# Fitting an antibody to a DUF2093 protein

A surface that mixes acidic side chains, backbone polar groups and aromatic rings poses a chemical problem: a binder must cover the greasy parts while replacing the water it strips from the polar ones. The target here, a DUF2093 domain-containing protein from Hyphomicrobiaceae, presents such a surface across loops, strands and helices.

Target sequence: MSTADTLLGLKTEARVKYLDSDFQVMAPGDFVRCAVTAKPIAISDLKYWSVDLQEPYLNAEVSARRYKELQEQK

Starting antibody Fv: VH: QVQLVQSGAEVKKPGASVKVSCKASGYNFTKRAIHWVRQAPGQGLEWIGKIQPQIDVQHFNQKFEDRATLTVDRSTSTVYMELSSLRSEDTAVYYCAKGDKPGYAYWGQGTTVTVSS VL: DIQMTQSPSSLSASVGDRVTITCRTSGNIVNKLAWYQQKPGKAPKLLIYNANKLQDAVPSRFSGSGSGTDYTLTISSLQPEDFATYYCQHTFALPPTFGGGTKVEIK

A model of the two together, with the target as the first chain:
């Protein structure tokens, strides 16, 4: 494995089933994308998600904003 | 039929490390994280961290991030929690746990770790 | 991190009393709250999940209620086996932190 192969971005988006305080990896990968900002989130940094919507969020602020938006749309 | 069986009690001196095992049975070991929770004598419950066994990804309470390590042996369906640089305030019962529903429906029996000089 | 403030820290009650324990959170946890019972020398036992769902084999005298940042565990008629310490925990995000506990003692 060469340095060039590493630099070519061998990272893979995971497919994840979200659970309360937990998740299951359905297809292996290194990151998921925030459902609000589209920014990548390393699996090891993932702390916020919606089980009901199956959506990961970048951080606490994005998570809170998303829940507030959903409440106002009702 | 889900069972979490932990290793036995440990007595350690300050500065040492401890490694506690949690052997899981009765479900697909790789499908759910194993969480670690401790309880100091007369105190409440404190979440330490979790490991997802399929991909070896760890998450920790920030308090323990520098001293705790979670590892897995998939061949024996066992998770290990190692805590280094032990102090007297690390004296506690250490539990492993997993969910079936939200929250932890299944707990290990607990492992008493005593840190004394 | 979401902080969990549980009250009271202890209470004394008699068999047959209605007991109410509260848990307040520093942010909205969208009903992702669990309640546990713990007796000395034993692991915690899950009673309630998702704020108001009764775990299997838990007596119906236990109930949970609340939403947003304010949640309540109620024991409708306290029994001798209910003298224990009770903990709330959120399951909304990481870390899934616990409340400080409520010790229920015999009066």
């Amino acid at each position: 494995m060469s340095t060039a192969d590493t630099l070519l971005g061998l990272k893979t988006e995971a497919r994840v089933k979200y659970l309360d305080s937990d998740f299951q990896v359905m297809a292996p990968g290194d990151f998921v994308r925030c459902a609000v900002t589209a920014k990548p989130i390393a699996i090891s940094d993932l702390k916020y998600w919606s089980v009901d919507l199956q959506e990961p969020y970048l951080n606490a602020e994005v998570s809170a904003r998303r829940y507030k938006e959903l409440q106002e749309q009702k | 039929q889900v069972q979490l069986v932990q290793s036995g009690a440990e007595v350690k001196k300050p500065g040492a490390s401890v490694k506690v095992s949690c052997k899981a049975s009765g479900y697909n070991f790789t499908k759910r994280a194993i969480h670690w929770v401790r309880q100091a004598p007369g105190q409440g419950l404190e979440w330490i961290g979790k490991i997802q066994p399929q991909i070896d990804v760890q998450h920790f309470n920030q308090k323990f991030e520098d001293r705790a390590t979670l590892t897995v042996d998939r061949s024996t369906s066992t998770v290990y929690m190692e805590l280094s640089s032990l102090r007297s305030e690390d004296t506690a019962v250490y539990y492993c746990a997993k969910g079936d529903k939200p929250g932890y429906a299944y707990w290990g029996q607990g492992t008493t770790v005593t840190v004394s000089s | 991190d979401i902080q969990m403030t549980q009250s009271p820290s202890s209470l004394s009650a008699s068999v047959g009393d209605r007991v109410t324990i509260t848990c307040r959170t520093s942010g909205n946890i969208v009903n992702k709250l669990a309640w546990y019972q713990q007796k000395p020398g034993k692991a915690p036992k899950l009673l309630i999940y998702n704020a108001n769902k009764l775990q299997d084999a838990v007596p119906s005298r236990f109930s949970g209620s609340g939403s947003g940042t304010d949640y309540t565990l109620t024991i409708s008629s306290l029994q001798p086996e209910d003298f224990a310490t009770y903990y709330c925990q959120h399951t909304f995000a990481l870390p899934p932190t616990f409340g400080g506990g409520t010790k229920v003692e015999i009066k």

All structures, and all verdicts on whether binding rises, falls or holds, are computed rather than measured. Numbering is sequential along each chain and follows no antibody scheme. Each step is made on and compared with the baseline, the best design so far.

## 1. Heavy-chain alanine 33 to arginine

Ala33, in CDR-H1, hydrogen-bonds through its backbone to target Asp22. Would you expect arginine here to destabilise the complex?

Yes, the predicted loss is large, and alanine stays. No reliable bound arrangement emerges, so the cause is uncertain. Arginine may simply be too long for a spot where the backbone lies so near the target.

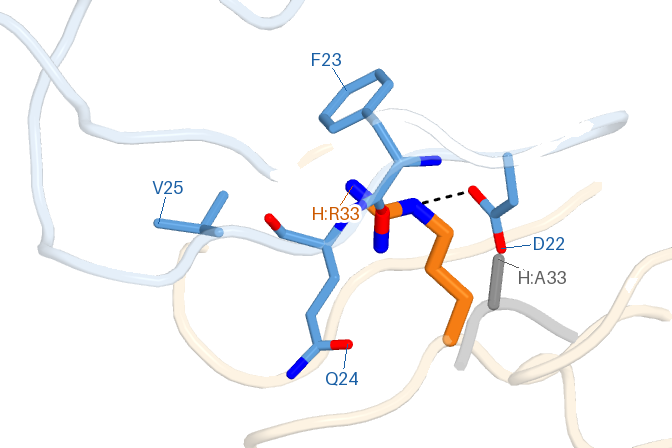
Heavy-chain alanine 33 to arginine near target Asp22 to Val25, with the old side chain gray, the new one orange and target residues blue. Each close-up shows one of several predicted models, with close polar atoms joined by dashes; the text goes by what most predictions agree on, which may be fewer bonds.

## 2. Heavy-chain histidine 59 to arginine

His59, in CDR-H2, rests against target Phe23 and Ser44 and hydrogen-bonds to the backbone of target Ile43, Ser44 and Leu46. Is the arginine variant at least as good as the baseline?

No, it is predicted to fall far short and is dropped. The variant cannot be placed on the target with confidence. A long, flexible cation probably cannot reproduce the bonds of the compact ring.

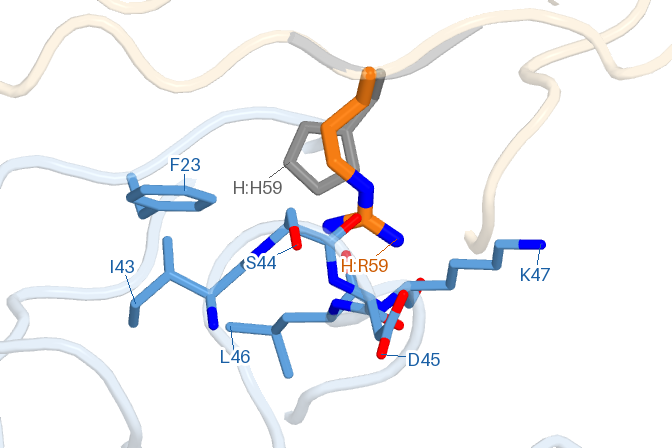
Heavy-chain histidine 59 to arginine, overlaid on the earlier design's pose, with target Phe23 and Ile43 to Lys47.

## 3. Heavy-chain valine 57 to methionine and histidine 59 to valine

In CDR-H2, Val57 lies against target Ile43 and Ser44, while His59 bonds to that stretch of backbone. True or false: this pair of substitutions would favor binding?

False; predicted binding drops sharply, and neither is kept. Met57 meets target Phe23 and Ile43, but Val59 only grazes that phenylalanine, and heavy-chain Arg32, His35 and Gln52 lose packing contacts. Valine's side chain cannot hydrogen-bond, a plausible cause, though the two substitutions are not separated.

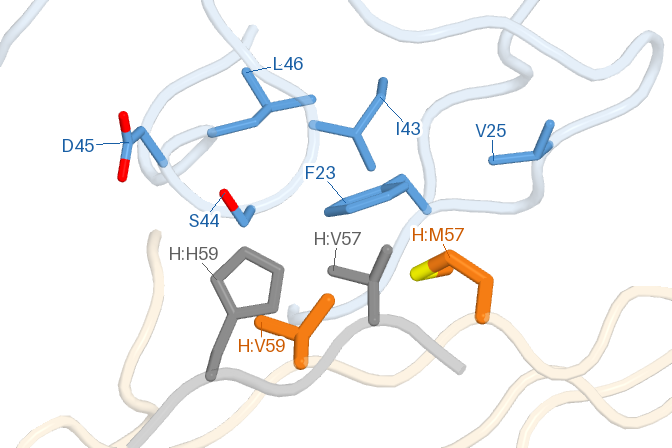
Heavy-chain valine 57 to methionine and histidine 59 to valine, with target Phe23, Val25 and Ile43 to Leu46.

## 4. Heavy-chain glutamine 58 to arginine and light-chain threonine 91 to valine

Gln58, in CDR-H2, brushes target Ser44. Thr91, in CDR-L3, shares a backbone-to-backbone hydrogen bond with target Ser21. Does replacing both hurt binding?

Yes, modelled binding is weaker, so the baseline stands. Arg58 remains peripheral, while Val91 keeps the bond and adds packing against target Asp20 and Ser21. Heavy-chain Val57 loses touch with target Ser44. These shifts do not show which substitution is responsible.

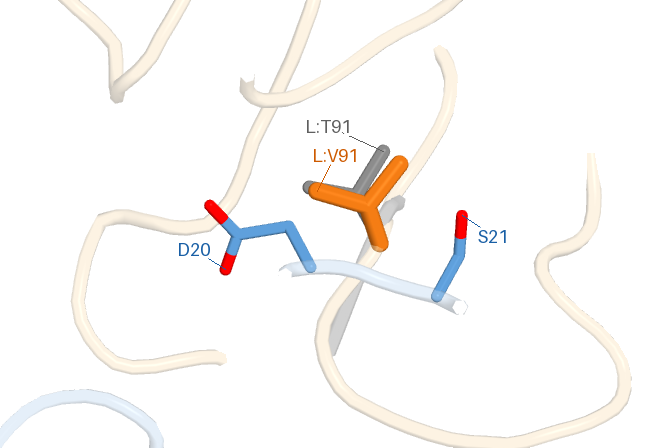
Light-chain threonine 91 to valine, with target Asp20 and Ser21.

## 5. Light-chain threonine 91 to alanine

Thr91, with its backbone bond to target Ser21, now changes alone. Is binding up, down or flat with alanine?

Down, by prediction, and threonine stays. Ala91 preserves the bond and sits against target Asp20 and Ser21, while heavy-chain Lys31 trades its backbone bond to target Gln24 for packing. The contacts offer no clear explanation; threonine's hydroxyl may help shape its own loop.

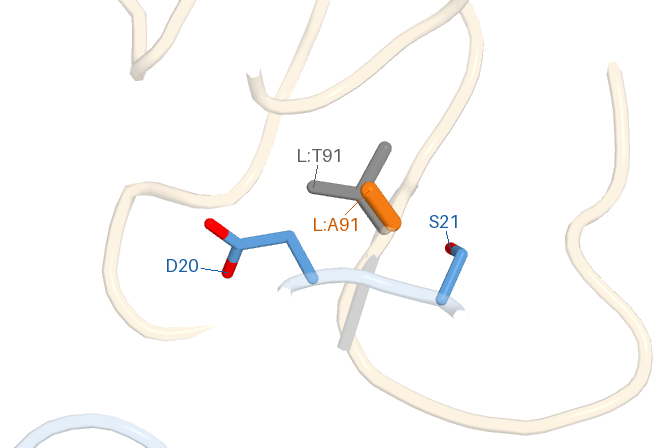
Light-chain threonine 91 to alanine, with target Asp20 and Ser21.

## 6. Heavy-chain proline 102 to glycine

Pro102, in CDR-H3, leans on target Asp20. Would you expect glycine to destabilise the complex?

No, the complex is predicted to be more stable, and Gly102 joins the baseline. It hardly reaches target Asp20, and heavy-chain Lys31 exchanges its bond to target Gln24 for packing. That exchange also occurs in step 5, so it is a poor explanation. Perhaps removing the side chain lets the loop settle more comfortably beside the aspartate.

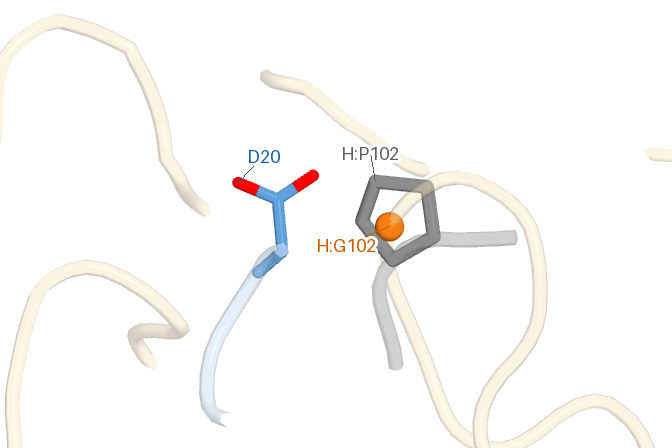
Heavy-chain proline 102 to glycine, with target Asp20.

## 7. Light-chain asparagine 28 to histidine

Asn28, in CDR-L1, contacts Tyr67 on a target helix. If the bar is matching the baseline, does histidine clear it?

Yes, it is predicted to surpass it, and His28 is carried forward. Its partner is still target Tyr67, but a flat ring may cover the tyrosine better than a small amide does.

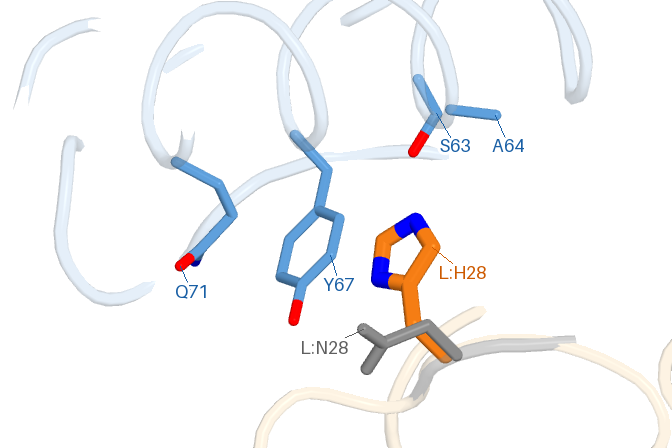
Light-chain asparagine 28 to histidine, with target Ser63, Ala64, Tyr67 and Gln71.

## 8. Light-chain leucine 94 to tryptophan

Leu94, in CDR-L3, nestles among target Ser21, Lys47 and Trp49, and its backbone hydrogen-bonds to that lysine's backbone. True or false: tryptophan would favor binding?

False; it is expected to disfavor binding strongly, and leucine remains. There is no trustworthy pose to inspect, but the double ring is probably too bulky for the space leucine fills.

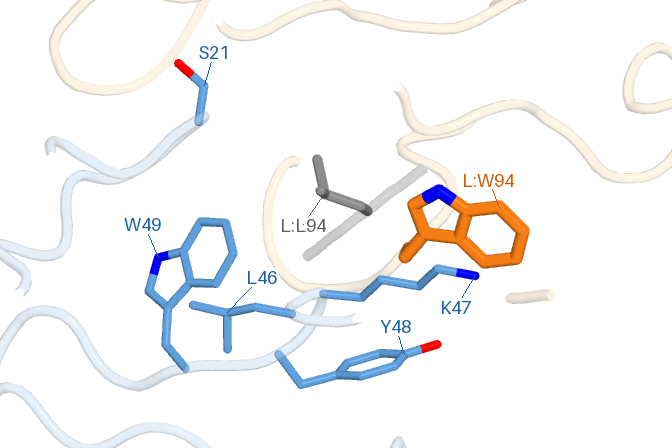
Light-chain leucine 94 to tryptophan, with target Ser21 and Leu46 to Trp49.

## 9. Light-chain lysine 32 to phenylalanine

Lys32, in CDR-L1, lies along target Asp20 and forms salt bridges with it and target Asp52. Does phenylalanine hurt binding?

Yes, the predicted harm is severe, and the substitution is discarded. How this variant would sit is unclear. A neutral ring cannot form salt bridges, so it likely leaves the carboxylates without a counter-charge.

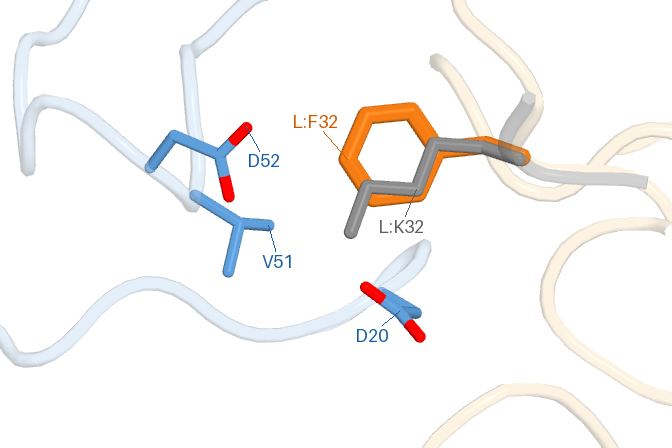
Light-chain lysine 32 to phenylalanine, with target Asp20, Val51 and Asp52.

## 10. Light-chain lysine 32 to tyrosine

The same lysine, bridging target Asp20 and Asp52, becomes a ring bearing a hydroxyl. Does binding go up, go down or stay flat?

Computed binding goes far down, so lysine stays. Tyr32 touches target Asp20 and Val51 and hydrogen-bonds to both the backbone and side chain of target Asp52. Together with step 9, this suggests that neutral contacts cannot replace positive charge here.

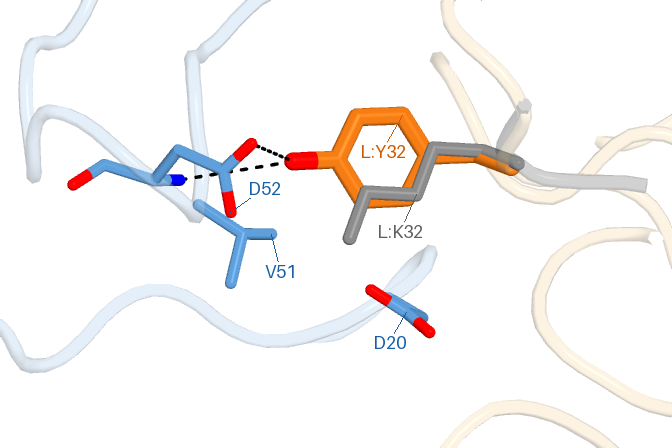
Light-chain lysine 32 to tyrosine, with target Asp20, Val51 and Asp52.

## 11. Light-chain threonine 91 to tyrosine

In the current baseline, Thr91 touches target Asp20 as well as bonding to the backbone of target Ser21. Would tyrosine destabilise the complex?

Yes, predicted stability falls, and the baseline is unchanged. Tyr91 presses against both residues but loses the backbone bond, and light-chain Leu94 and Pro96 lose contact with target Ser21. The ring may displace CDR-L3, outweighing the hydrogen bonds gained by heavy-chain Lys31 and His35.

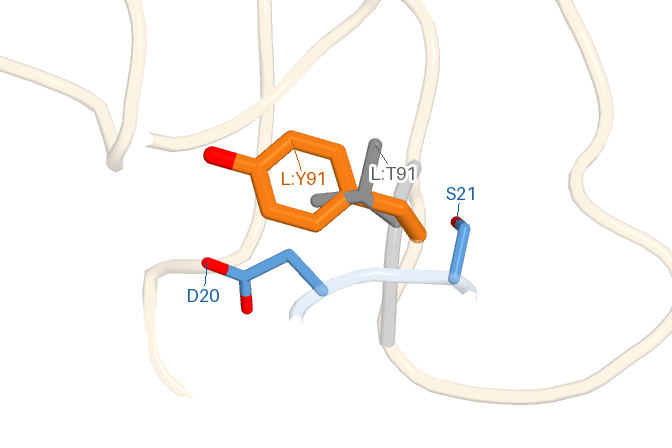
Light-chain threonine 91 to tyrosine, with target Asp20 and Ser21.

## 12. Heavy-chain glycine 102 to serine

Gly102 makes only glancing contact with target Asp20. Does a serine variant at least equal the baseline?

No, it falls short in the prediction, and glycine is retained. Ser102 is similarly marginal. Heavy-chain Arg32 swaps its salt bridge with target Asp22 for a hydrogen bond to target Gln24. Heavy-chain His35 and light-chain Lys32 lose packing, although heavy-chain Lys101 reaches target Leu19. Since proline also trails glycine, a side chain here may disturb the surrounding fit.

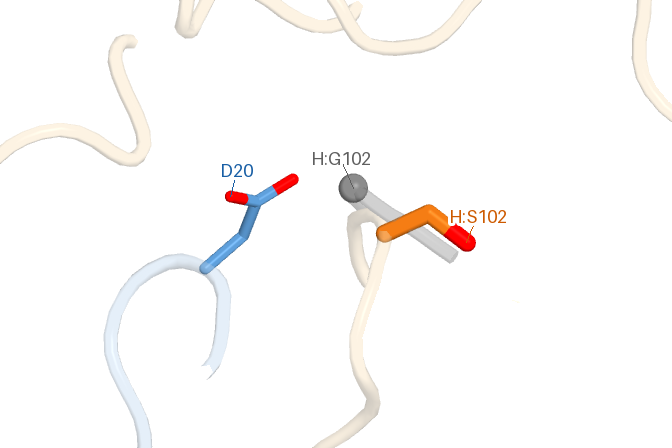
Heavy-chain glycine 102 to serine, with target Asp20.

## 13. Heavy-chain histidine 59 to leucine

His59 now contacts target Phe23 and Ser44 and bonds to the backbone of target Ile43 and Leu46. True or false: leucine would improve binding?

False; modelled binding is much weaker, and histidine stays. Leu59 retains only the contact with target Ser44. Despite some new contacts elsewhere, target Asp22 loses its salt bridge with heavy-chain Arg32 and its bond to heavy-chain Ala33. All the replacements tried suggest that this position needs histidine's combination of shape and hydrogen bonding.

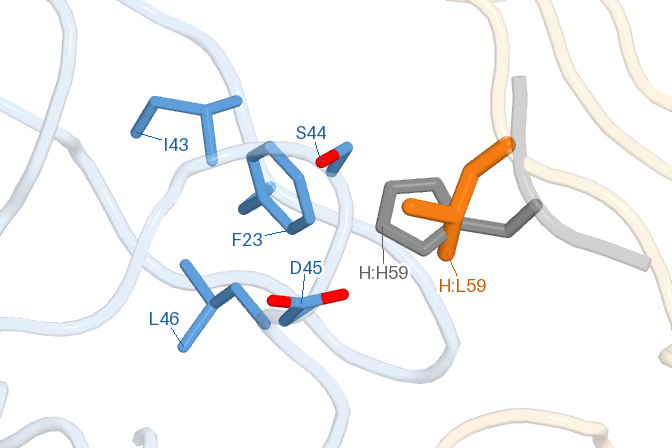
Heavy-chain histidine 59 to leucine, with target Phe23 and Ile43 to Leu46.

## 14. Light-chain histidine 28 to asparagine and valine 30 to glycine

His28 and Val30, in CDR-L1, both rest on target Tyr67. Does changing them together hurt binding?

Yes, predicted binding weakens, and neither substitution is adopted. Asn28 touches and hydrogen-bonds to the tyrosine, while Gly30 has no lasting target contact. Poorer coverage of the ring is a likely reason, but this also reverses step 7, so the cost of losing valine alone is unknown.

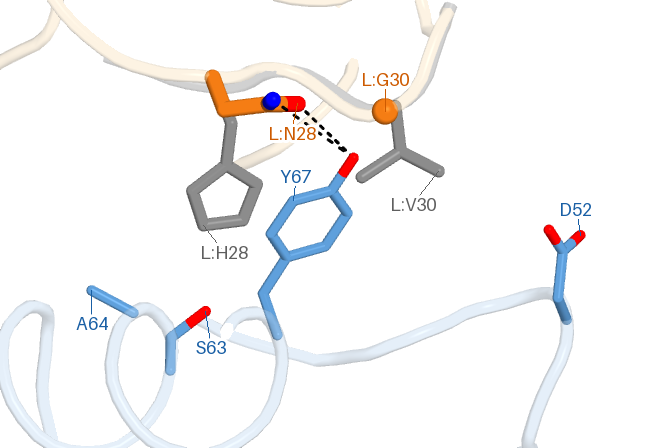
Light-chain histidine 28 to asparagine and valine 30 to glycine, with target Asp52, Ser63, Ala64 and Tyr67.

## 15. Heavy-chain tyrosine 104 to phenylalanine and light-chain phenylalanine 92 to tryptophan

Tyr104, in CDR-H3, skims target Ser21, and Phe92, in CDR-L3, lies against target Tyr48. Up, down or flat: where does binding go with both replaced?

Up, according to the prediction, and both enter the baseline. Phe104 still only skims the serine. Trp92 instead finds new partners, packing against target Trp49, Ser50 and Tyr57 and hydrogen-bonding to target Ser63. Among other shifts, heavy-chain Lys31 regains its bond to target Gln24, and heavy-chain Lys50 loses a salt bridge with target Asp22. Tryptophan's broad ring and NH group could explain the gain, but neither substitution is tested alone.

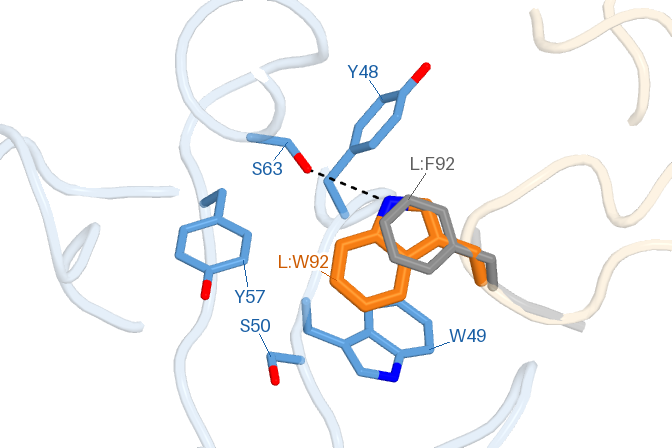
Light-chain phenylalanine 92 to tryptophan, with target Tyr48, Trp49, Ser50, Tyr57 and Ser63.

## 16. Light-chain threonine 91 to arginine

Thr91 holds its backbone bond to target Ser21, which lies between two aspartates. Would you expect arginine to destabilise the complex?

Yes, the computed loss is large, and threonine remains. Arg91 contacts target Asp20 and bonds to its backbone, but forms no salt bridge and gives up the bond to target Ser21. As with tyrosine, bulk probably disrupts the backbone pairing.

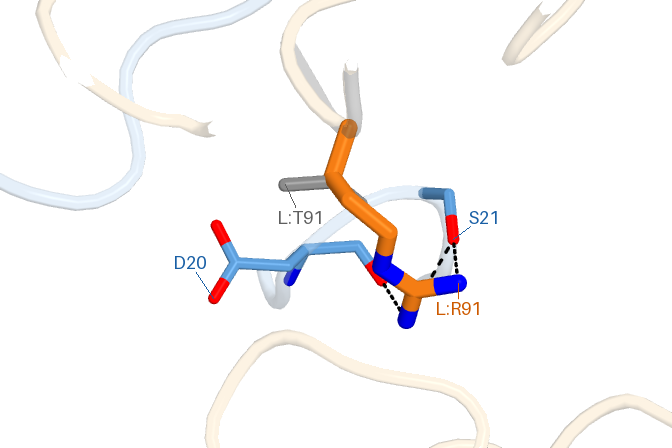
Light-chain threonine 91 to arginine, with target Asp20 and Ser21.

## What does this target want from a binder?

The best design is that of step 15, carrying heavy-chain Gly102 and Phe104 with light-chain His28 and Trp92. It is predicted to bind far better than the starting antibody, and its interface is modelled with confidence.

Final sequence: VH: QVQLVQSGAEVKKPGASVKVSCKASGYNFTKRAIHWVRQAPGQGLEWIGKIQPQIDVQHFNQKFEDRATLTVDRSTSTVYMELSSLRSEDTAVYYCAKGDKGGFAYWGQGTTVTVSS VL: DIQMTQSPSSLSASVGDRVTITCRTSGHIVNKLAWYQQKPGKAPKLLIYNANKLQDAVPSRFSGSGSGTDYTLTISSLQPEDFATYYCQHTWALPPTFGGGTKVEIK

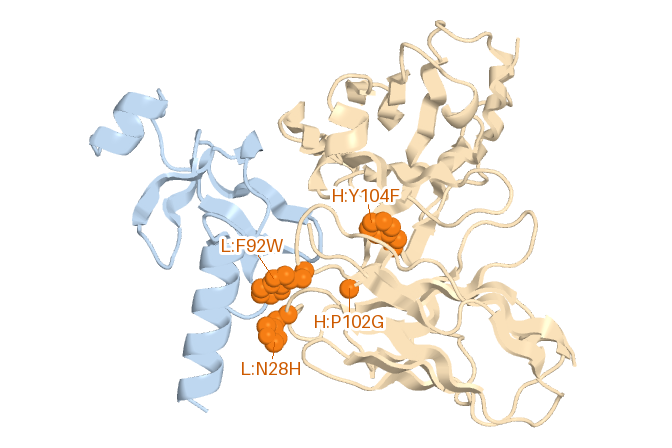
The whole final complex, with the target pale blue, the binder pale orange and side chains that differ from the start as orange spheres.

The predictions favor well-placed positive charge: light-chain Lys32 between target Asp20 and Asp52, and heavy-chain Arg32 at target Asp22. They also favor hydrogen bonds to the target's backbone, from the ring of heavy-chain His59 and the backbones of light-chain Thr91 and Leu94.

Around the target loop from Asp20 to Asp22, the preferred residues are modest in size: heavy-chain Ala33 and Gly102, the small, polar light-chain Thr91 and the aliphatic light-chain Leu94. Rings appear to suit the target's aromatic patch, with light-chain His28 joining Val30 on target Tyr67, and light-chain Trp92 on target Trp49 and Tyr57, though that tryptophan is supported only together with heavy-chain Phe104.

The predictions argue against bulky residues at heavy-chain 33 or light-chain 91 and 94, neutral rings in place of light-chain Lys32, and aliphatic or long charged replacements for heavy-chain His59. A nearby aspartate is not reason enough to add arginine, and extra contacts need not improve predicted binding.